# Substitutions in a minibinder against a DUF7718 domain-containing protein

The starting design was a 72-residue minibinder that laid its second strand along a strand of the target, a DUF7718 domain-containing protein from Chloroflexota. All structures here, and all gains, losses and neutral effects, were computed rather than measured.

Target sequence: MTEREFLIYLDPETRLCRYRHYHVSDGKEITEFRIQLEVLVKGEWYAVVRYDTAHGTPHRDILHPNGEQTKDWFEGYSVADVLTIGQSDIMENWPSYRDRFIKEMKK

Starting design: PEIRRYNEKELRKLLKEEVPIMSDELVIKLMKIAEELGSPEPEVIAEILNHDTGILYIVYVQNGKRMVLIIN

Here is the predicted structure of the unmutated complex.
Amino acid sequence: MTEREFLIYLDPETRLCRYRHYHVSDGKEITEFRIQLEVLVKGEWYAVVRYDTAHGTPHRDILHPNGEQTKDWFEGYSVADVLTIGQSDIMENWPSYRDRFIKEMKK
Amino acid sequence: PEIRRYNEKELRKLLKEEVPIMSDELVIKLMKIAEELGSPEPEVIAEILNHDTGILYIVYVQNGKRMVLIIN
Repeated sequence: MTEREFLIYLDPETRLCRYRHYHVSDGKEITEFRIQLEVLVKGEWYAVVRYDTAHGTPHRDILHPNGEQTKDWFEGYSVADVLTIGQSDIMENWPSYRDRFIKEMKK
Repeated sequence: PEIRRYNEKELRKLLKEEVPIMSDELVIKLMKIAEELGSPEPEVIAEILNHDTGILYIVYVQNGKRMVLIIN
């Protein structure tokens, strides 16, 4: 059983956006994970989008500055498939997720 | 705490040993970021926590050099 956490700064020159990754493995496969995009706004880090395996079914949370969130469930997907989907989504779309969150904060 | 300079091969080895699940796409992105930075200020690009050993690796670039701060 292994437990790992890492983060990567997606915009390393400014360090305002980072990918945070946590997982547990039984040596053969990932059994649980939590991955998220975090943005730094006014000195505080906010989770903006999160994929995780809480409650046994993988899902995505879209997070908003007002504390609201939208939850999308991946019924019938393997843990590994959703981890791959979520990593790809965050790596490709983090600028759009960041811009949406910041725009919502200004309101 | 220990600070070491890492070349590209050594950093890839660290990632493979500590976080073998990190996708090839993510490793490539991280290596490209590390290659492109040249500031005299330390610029953290990754932090890796091994919860089993309690060792924290802080990967940063300074003056175009890949550096790893190791905290037990």

Binder Ile45, Glu47, Leu49 and His51 paired through backbone hydrogen bonds with target Tyr9, Leu7, Glu5 and Glu3, respectively. The binder's first two helices and the loop between them covered a hydrophobic patch around target Phe6 and Ile8. Each mutant was made from, and compared with, the best design so far, called the incumbent.

## Ile45 to Val, Asn50 to Asp, Asp52 to Ala

Binder Ile45 paired with target Tyr9, while Asn50 hydrogen-bonded to target Arg4 and Asp52 formed a salt bridge with it. The mutant was predicted to bind far worse. No reliable pose emerged; losing the salt bridge was one possible cause among the three changes.

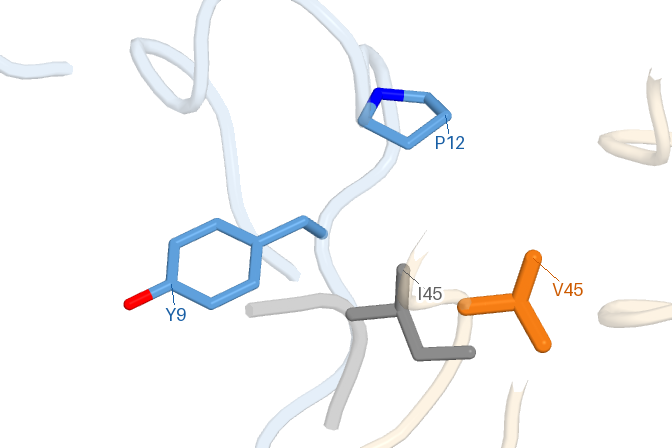
Ile45 to Val near target Tyr9 and Pro12, with the old side chain gray, the new one orange and target residues blue. The close-ups each come from a single predicted structure, whose polar contacts are dashed; a bond that most other predictions lack is treated as absent in the text.

## Asp52 to Tyr

Besides its salt bridge, this binder loop residue hydrogen-bonded to the backbone of target Glu3. Tyrosine was computed to be strongly unfavorable and left the pose uncertain. A bulky, neutral ring probably could not replace a compact carboxylate beside arginine.

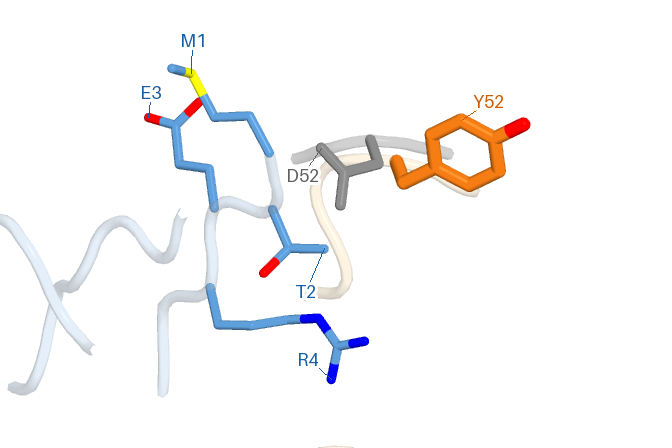
Asp52 to Tyr beside target Thr2, Glu3 and Arg4.

## Glu18 to Asp, Val44 to Asp

The backbone of Glu18, in the binder's first helix, hydrogen-bonded to target Arg4, and strand residue Val44 rested against target Tyr9. Predicted binding fell sharply, with no dependable placement. Aspartate suits both strands and aromatic packing poorly, although its share of the loss was not isolated.

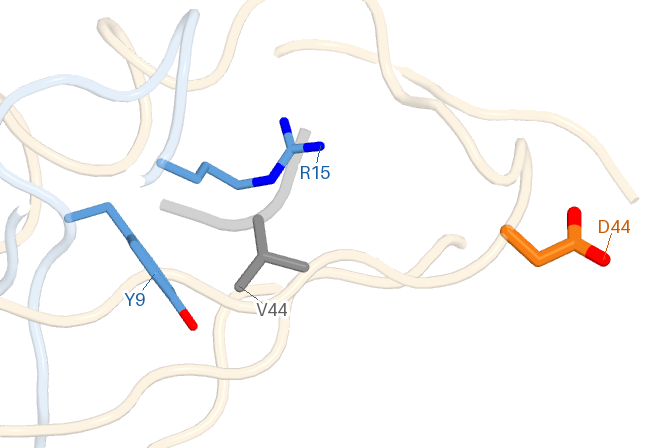
Val44 to Asp, laid onto the earlier pose, with target Tyr9 and Arg15.

## Glu18 to Arg, Asn50 to Ile, Asp52 to Glu

All three original binder residues contacted target Arg4. Replacing them was computed to be highly unfavorable, and the complex could not be modelled confidently. Glutamate preserved the charge at 52, but its extra length, the lost asparagine amide or the added positive charge could each have interfered.

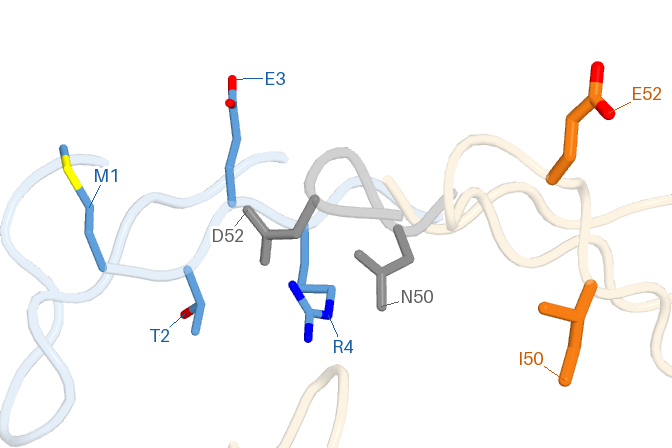
Asp52 to Glu and Asn50 to Ile, laid onto the earlier pose, near target Thr2, Glu3 and Arg4.

## Glu47 to Asp

Binder Glu47 paired with target Leu7 and lay against its side chain. The mutant was predicted to bind worse. Aspartate kept both interactions, and binder Ile21 picked up target Leu83, so the contacts did not explain the decline. Aspartate's weaker preference for strands may have contributed.

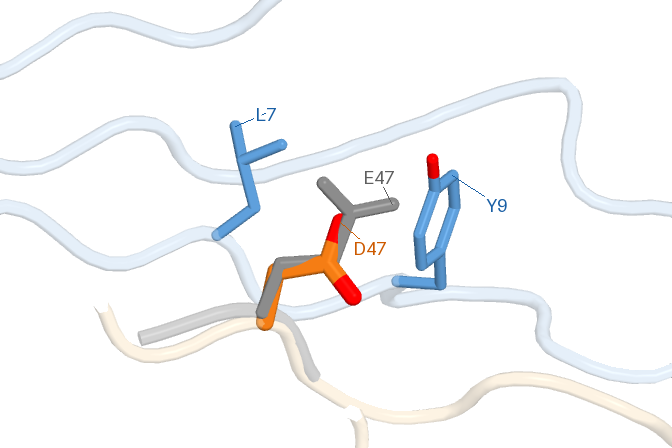
Glu47 to Asp opposite target Leu7 and Tyr9.

## Glu18 to Gln, Glu47 to Asp

These binder glutamates made backbone bonds to target Arg4 and Leu7, respectively. The pair of substitutions was computed to be very unfavorable, yielding no trustworthy pose. Since Asp47 alone had cost less, Gln18 apparently added to the damage, perhaps by removing negative charge near Arg4.

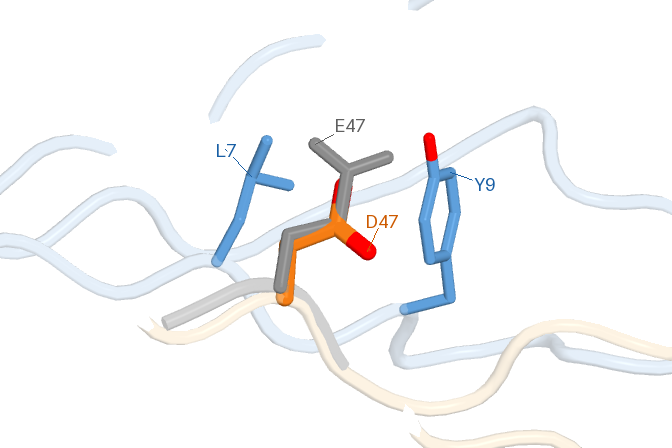
Glu47 to Asp with target Leu7 and Tyr9.

## Met22 to Glu, Lys29 to Leu

Binder loop residue Met22 covered target Phe6 and Ile8, and Lys29 in the second helix leaned on target Met91. This mutant was predicted to bind much worse, and its position was unresolved. A carboxylate on the hydrophobic patch was a plausible cause, though Leu29 could also have mattered.

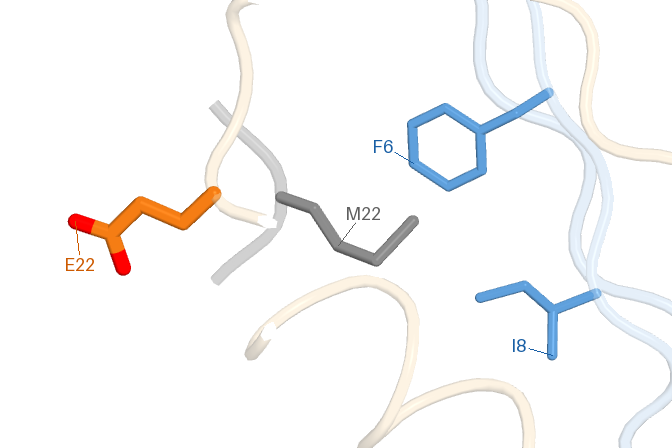
Met22 to Glu, laid onto the earlier pose, over target Phe6 and Ile8.

## Leu26 to Arg, Leu30 to Val

In the binder's second helix, Leu26 nestled among target Phe6, Ile8, Tyr19 and Met91, while Leu30 grazed Ile8. The computed effect was severely unfavorable, without a settled pose. Burying a charge may have been costly, and valine also suits helices less well than leucine.

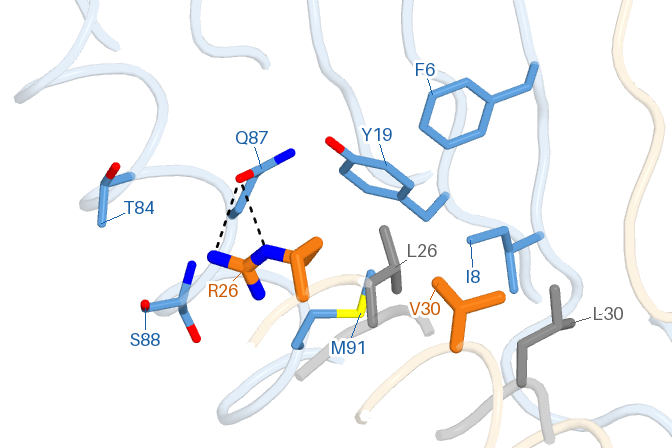
Leu26 to Arg and Leu30 to Val near target Phe6, Ile8, Tyr19 and Met91.

## Lys32 to Tyr, Glu43 to Leu

Binder Lys32 had no lasting target contact, and Glu43 only brushed target Pro12, Glu13 and Arg15. Predicted binding was essentially unchanged, so the incumbent stayed. Leu43 settled against Glu13 while Tyr32 remained unengaged, suggesting a tolerant interface edge.

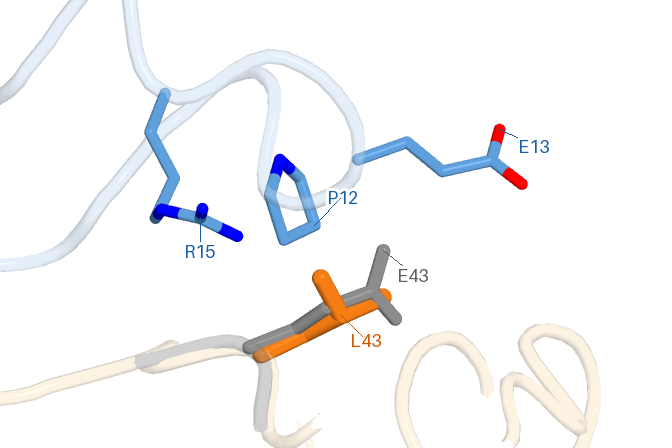
Glu43 to Leu beside target Pro12, Glu13 and Arg15.

## Met22 to Trp

Binder Met22 lay on target Phe6 and Ile8. Tryptophan was computed to be about neutral and was not kept. It found no persistent contact, and binder Ile21 lost target His23, but binder Leu30 now reached target Ile8, possibly compensating. Methionine's packing therefore seemed dispensable.

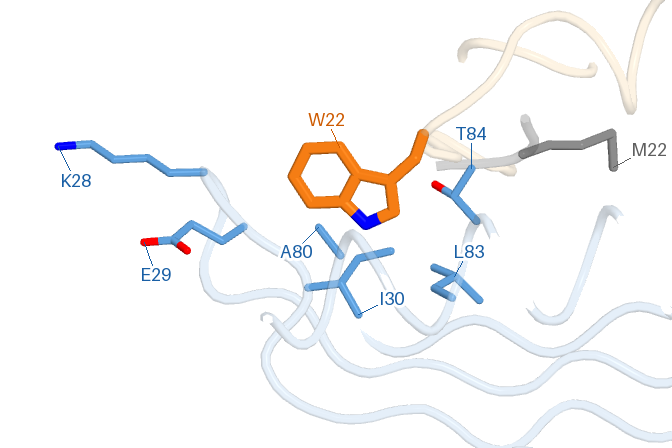
Met22 to Trp, with the old binder laid onto the new pose, near target Ile30, Ala80, Leu83 and Thr84.

## Leu30 to Ala, Glu43 to Arg, Glu47 to Phe

Binder Leu30 and Glu43 touched the target only lightly, whereas Glu47 paired with target Leu7. Together the substitutions were predicted to make binding far worse. With no credible pose, a smaller helix side chain, a reversed charge and a bulkier strand residue all remained possible causes.

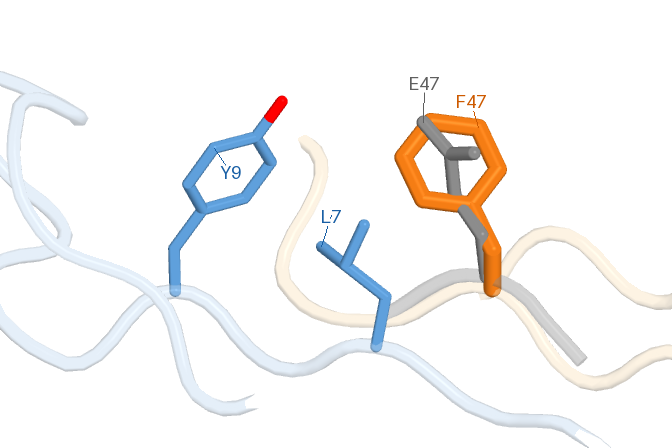
Glu47 to Phe opposite target Leu7 and Tyr9.

## Leu26 to Asp, Ala46 to Tyr

Binder Leu26 sat in the hydrophobic patch, and strand residue Ala46 just reached target Leu7 and Ile8. The combination was computed to be unfavorable. Asp26 made no stable contact, while Tyr46 covered target Phe6 and Ile8 and several other contacts shifted. The ring may have partly made up for the missing leucine.

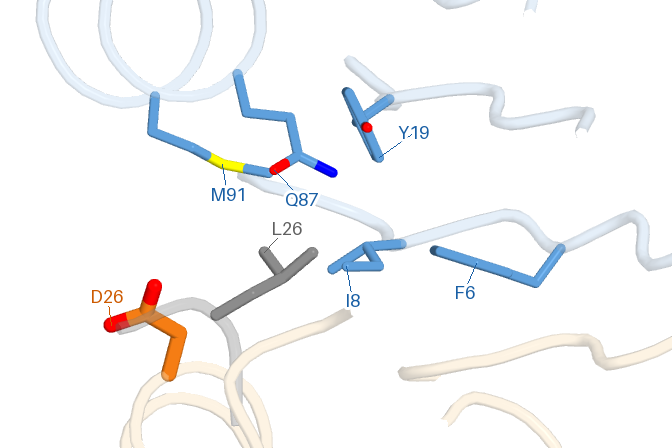
Leu26 to Asp near target Phe6, Ile8, Tyr19 and Met91.

## Glu18 to Lys, Glu47 to Gln, Leu49 to His

These binder residues bonded through their backbones to target Arg4, Leu7 and Glu5, respectively. The mutant was predicted to bind considerably worse and had no well-defined pose. Lysine might have repelled Arg4, but the strand changes could equally have disturbed pairing.

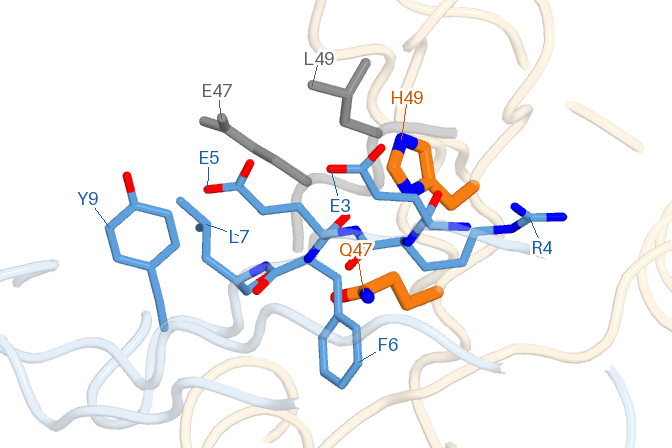
Glu47 to Gln and Leu49 to His, laid onto the earlier pose, along target Glu3 through Leu7 and Tyr9.

## Pro20 to Asp

Pro20, in the loop after the binder's first helix, had no consistent target contact. Aspartate was computed to be favorable, and this mutant became the incumbent. Asp20 hydrogen-bonded to target Thr2, probably adding a polar anchor. Binder Leu30 replaced Met22 and Leu26 against target Ile8, Asp52 lost its bond to target Glu3, and binder Glu43 came close to the like-charged target Glu13.

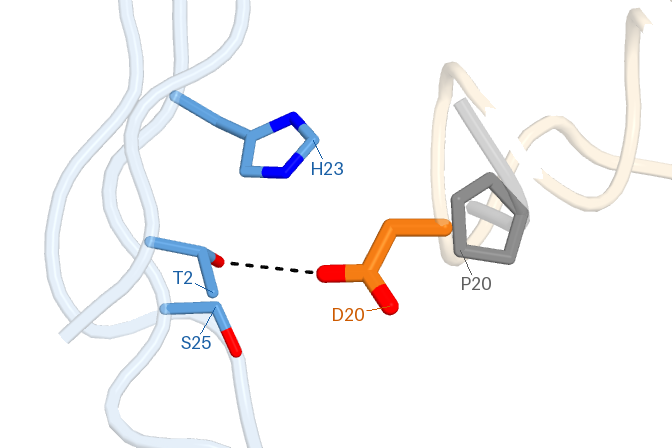
Pro20 to Asp near target Thr2, His23 and Ser25.

## Glu43 to Leu, Ile70 to Thr

Binder Glu43 now pressed against target Glu13, while Ile70, in the fourth strand, made no regular contact. The mutant was predicted to bind better, and both substitutions were carried forward. Leu43 kept the packing without the charge, Thr70 stayed unengaged, and binder Asp20 gained a hydrogen bond to target His23. Relief of the recently arisen repulsion could explain why Leu43's earlier mutant had been only neutral, but Thr70 may also have contributed.

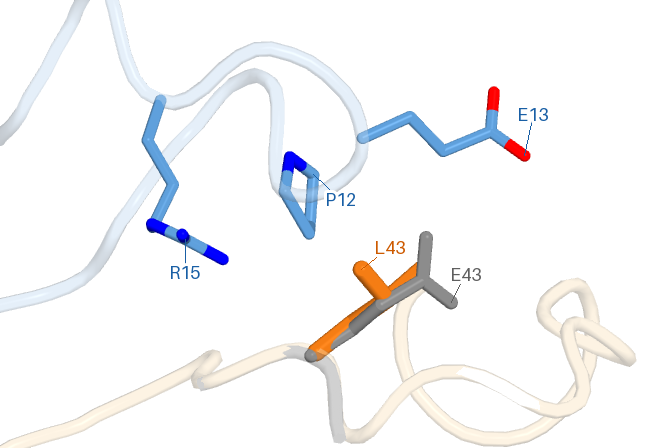
Glu43 to Leu with target Pro12, Glu13 and Arg15.

## Asp52 to Gly

In the incumbent, binder Asp52 touched target Thr2 and retained its salt bridge to Arg4. Glycine was predicted to bind far worse, with no convincing pose. As with tyrosine, the missing carboxylate was the likely reason, perhaps compounded by a floppier loop.

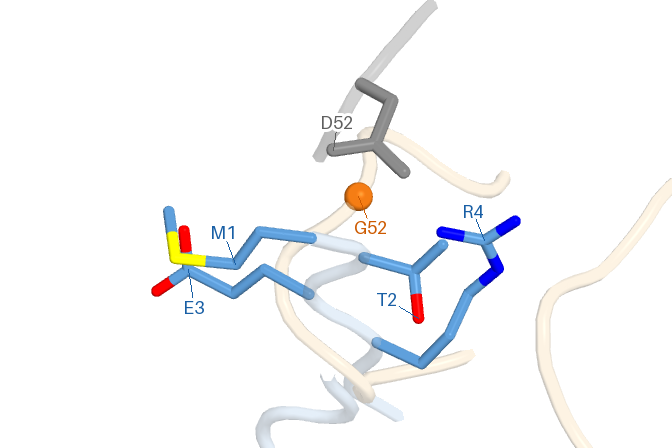
Asp52 to Gly, laid onto the earlier pose, beside target Thr2, Glu3 and Arg4.

## Val19 to Ile, Ile21 to Pro, Val44 to Ile

Binder Val19, Ile21 and Val44 rested on target Phe6, Ile30 and Tyr9, respectively. The three substitutions were computed to be favorable together and were kept. Ile19 held Phe6, Ile44 reached target Arg15 as well as Tyr9, and binder Met22 gained target Thr84. Pro21 made no lasting contact. Fuller packing or a stiffer loop could have helped, but no single change was isolated.

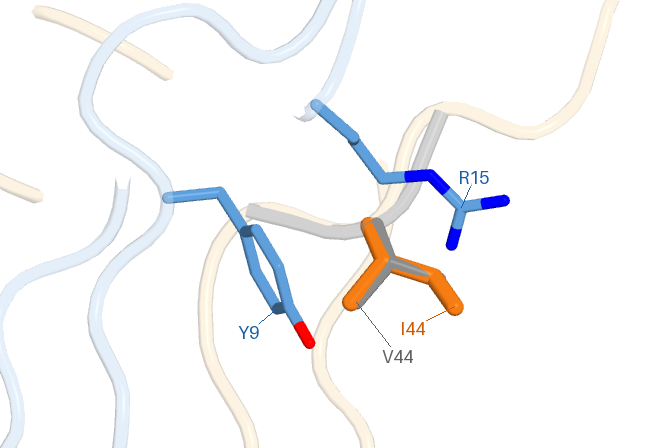
Val44 to Ile against target Tyr9 and Arg15.

## The final design

The best design carried Ile19, Asp20, Pro21, Leu43, Ile44 and Thr70. It was predicted to bind far better than the starting design, with a confidently modelled interface.

Final sequence: PEIRRYNEKELRKLLKEEIDPMSDELVIKLMKIAEELGSPEPLIIAEILNHDTGILYIVYVQNGKRMVLTIN

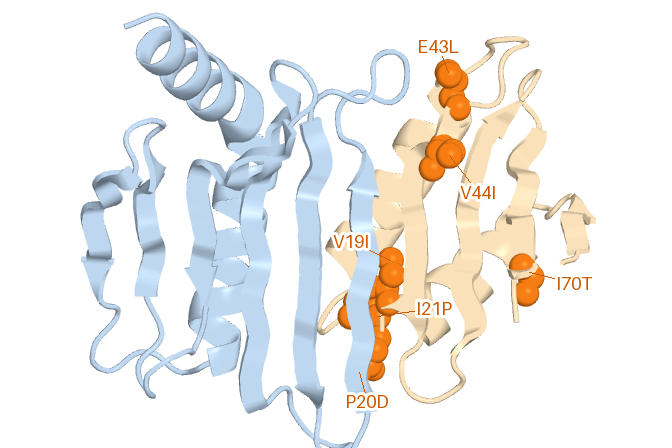
The final complex, with the target pale blue, the binder pale orange and side chains that differ from the start as orange spheres.

## What this target wants from a binder

The predictions favored a binder strand paired with target Glu3 through Tyr9 at positions 45, 47, 49 and 51, with glutamate preferred over aspartate at 47. Around target Arg4 they favored Asp52 most clearly, and every mutant that altered Glu18 or Asn50 also did poorly, though always with other changes. Aspartate at 20 supplied hydrogen bonds to target Thr2 and His23.

Hydrophobic binder side chains were favored at 19, 26 and 48 over target Phe6, at 30 against Ile8, at 44 against Tyr9 and, more tentatively, at 43 beside Glu13. Position 22 tolerated tryptophan. The predictions argued against removing the carboxylate at 52 and, on the evidence of combined substitutions only, against placing charges at 22, 26 or 44.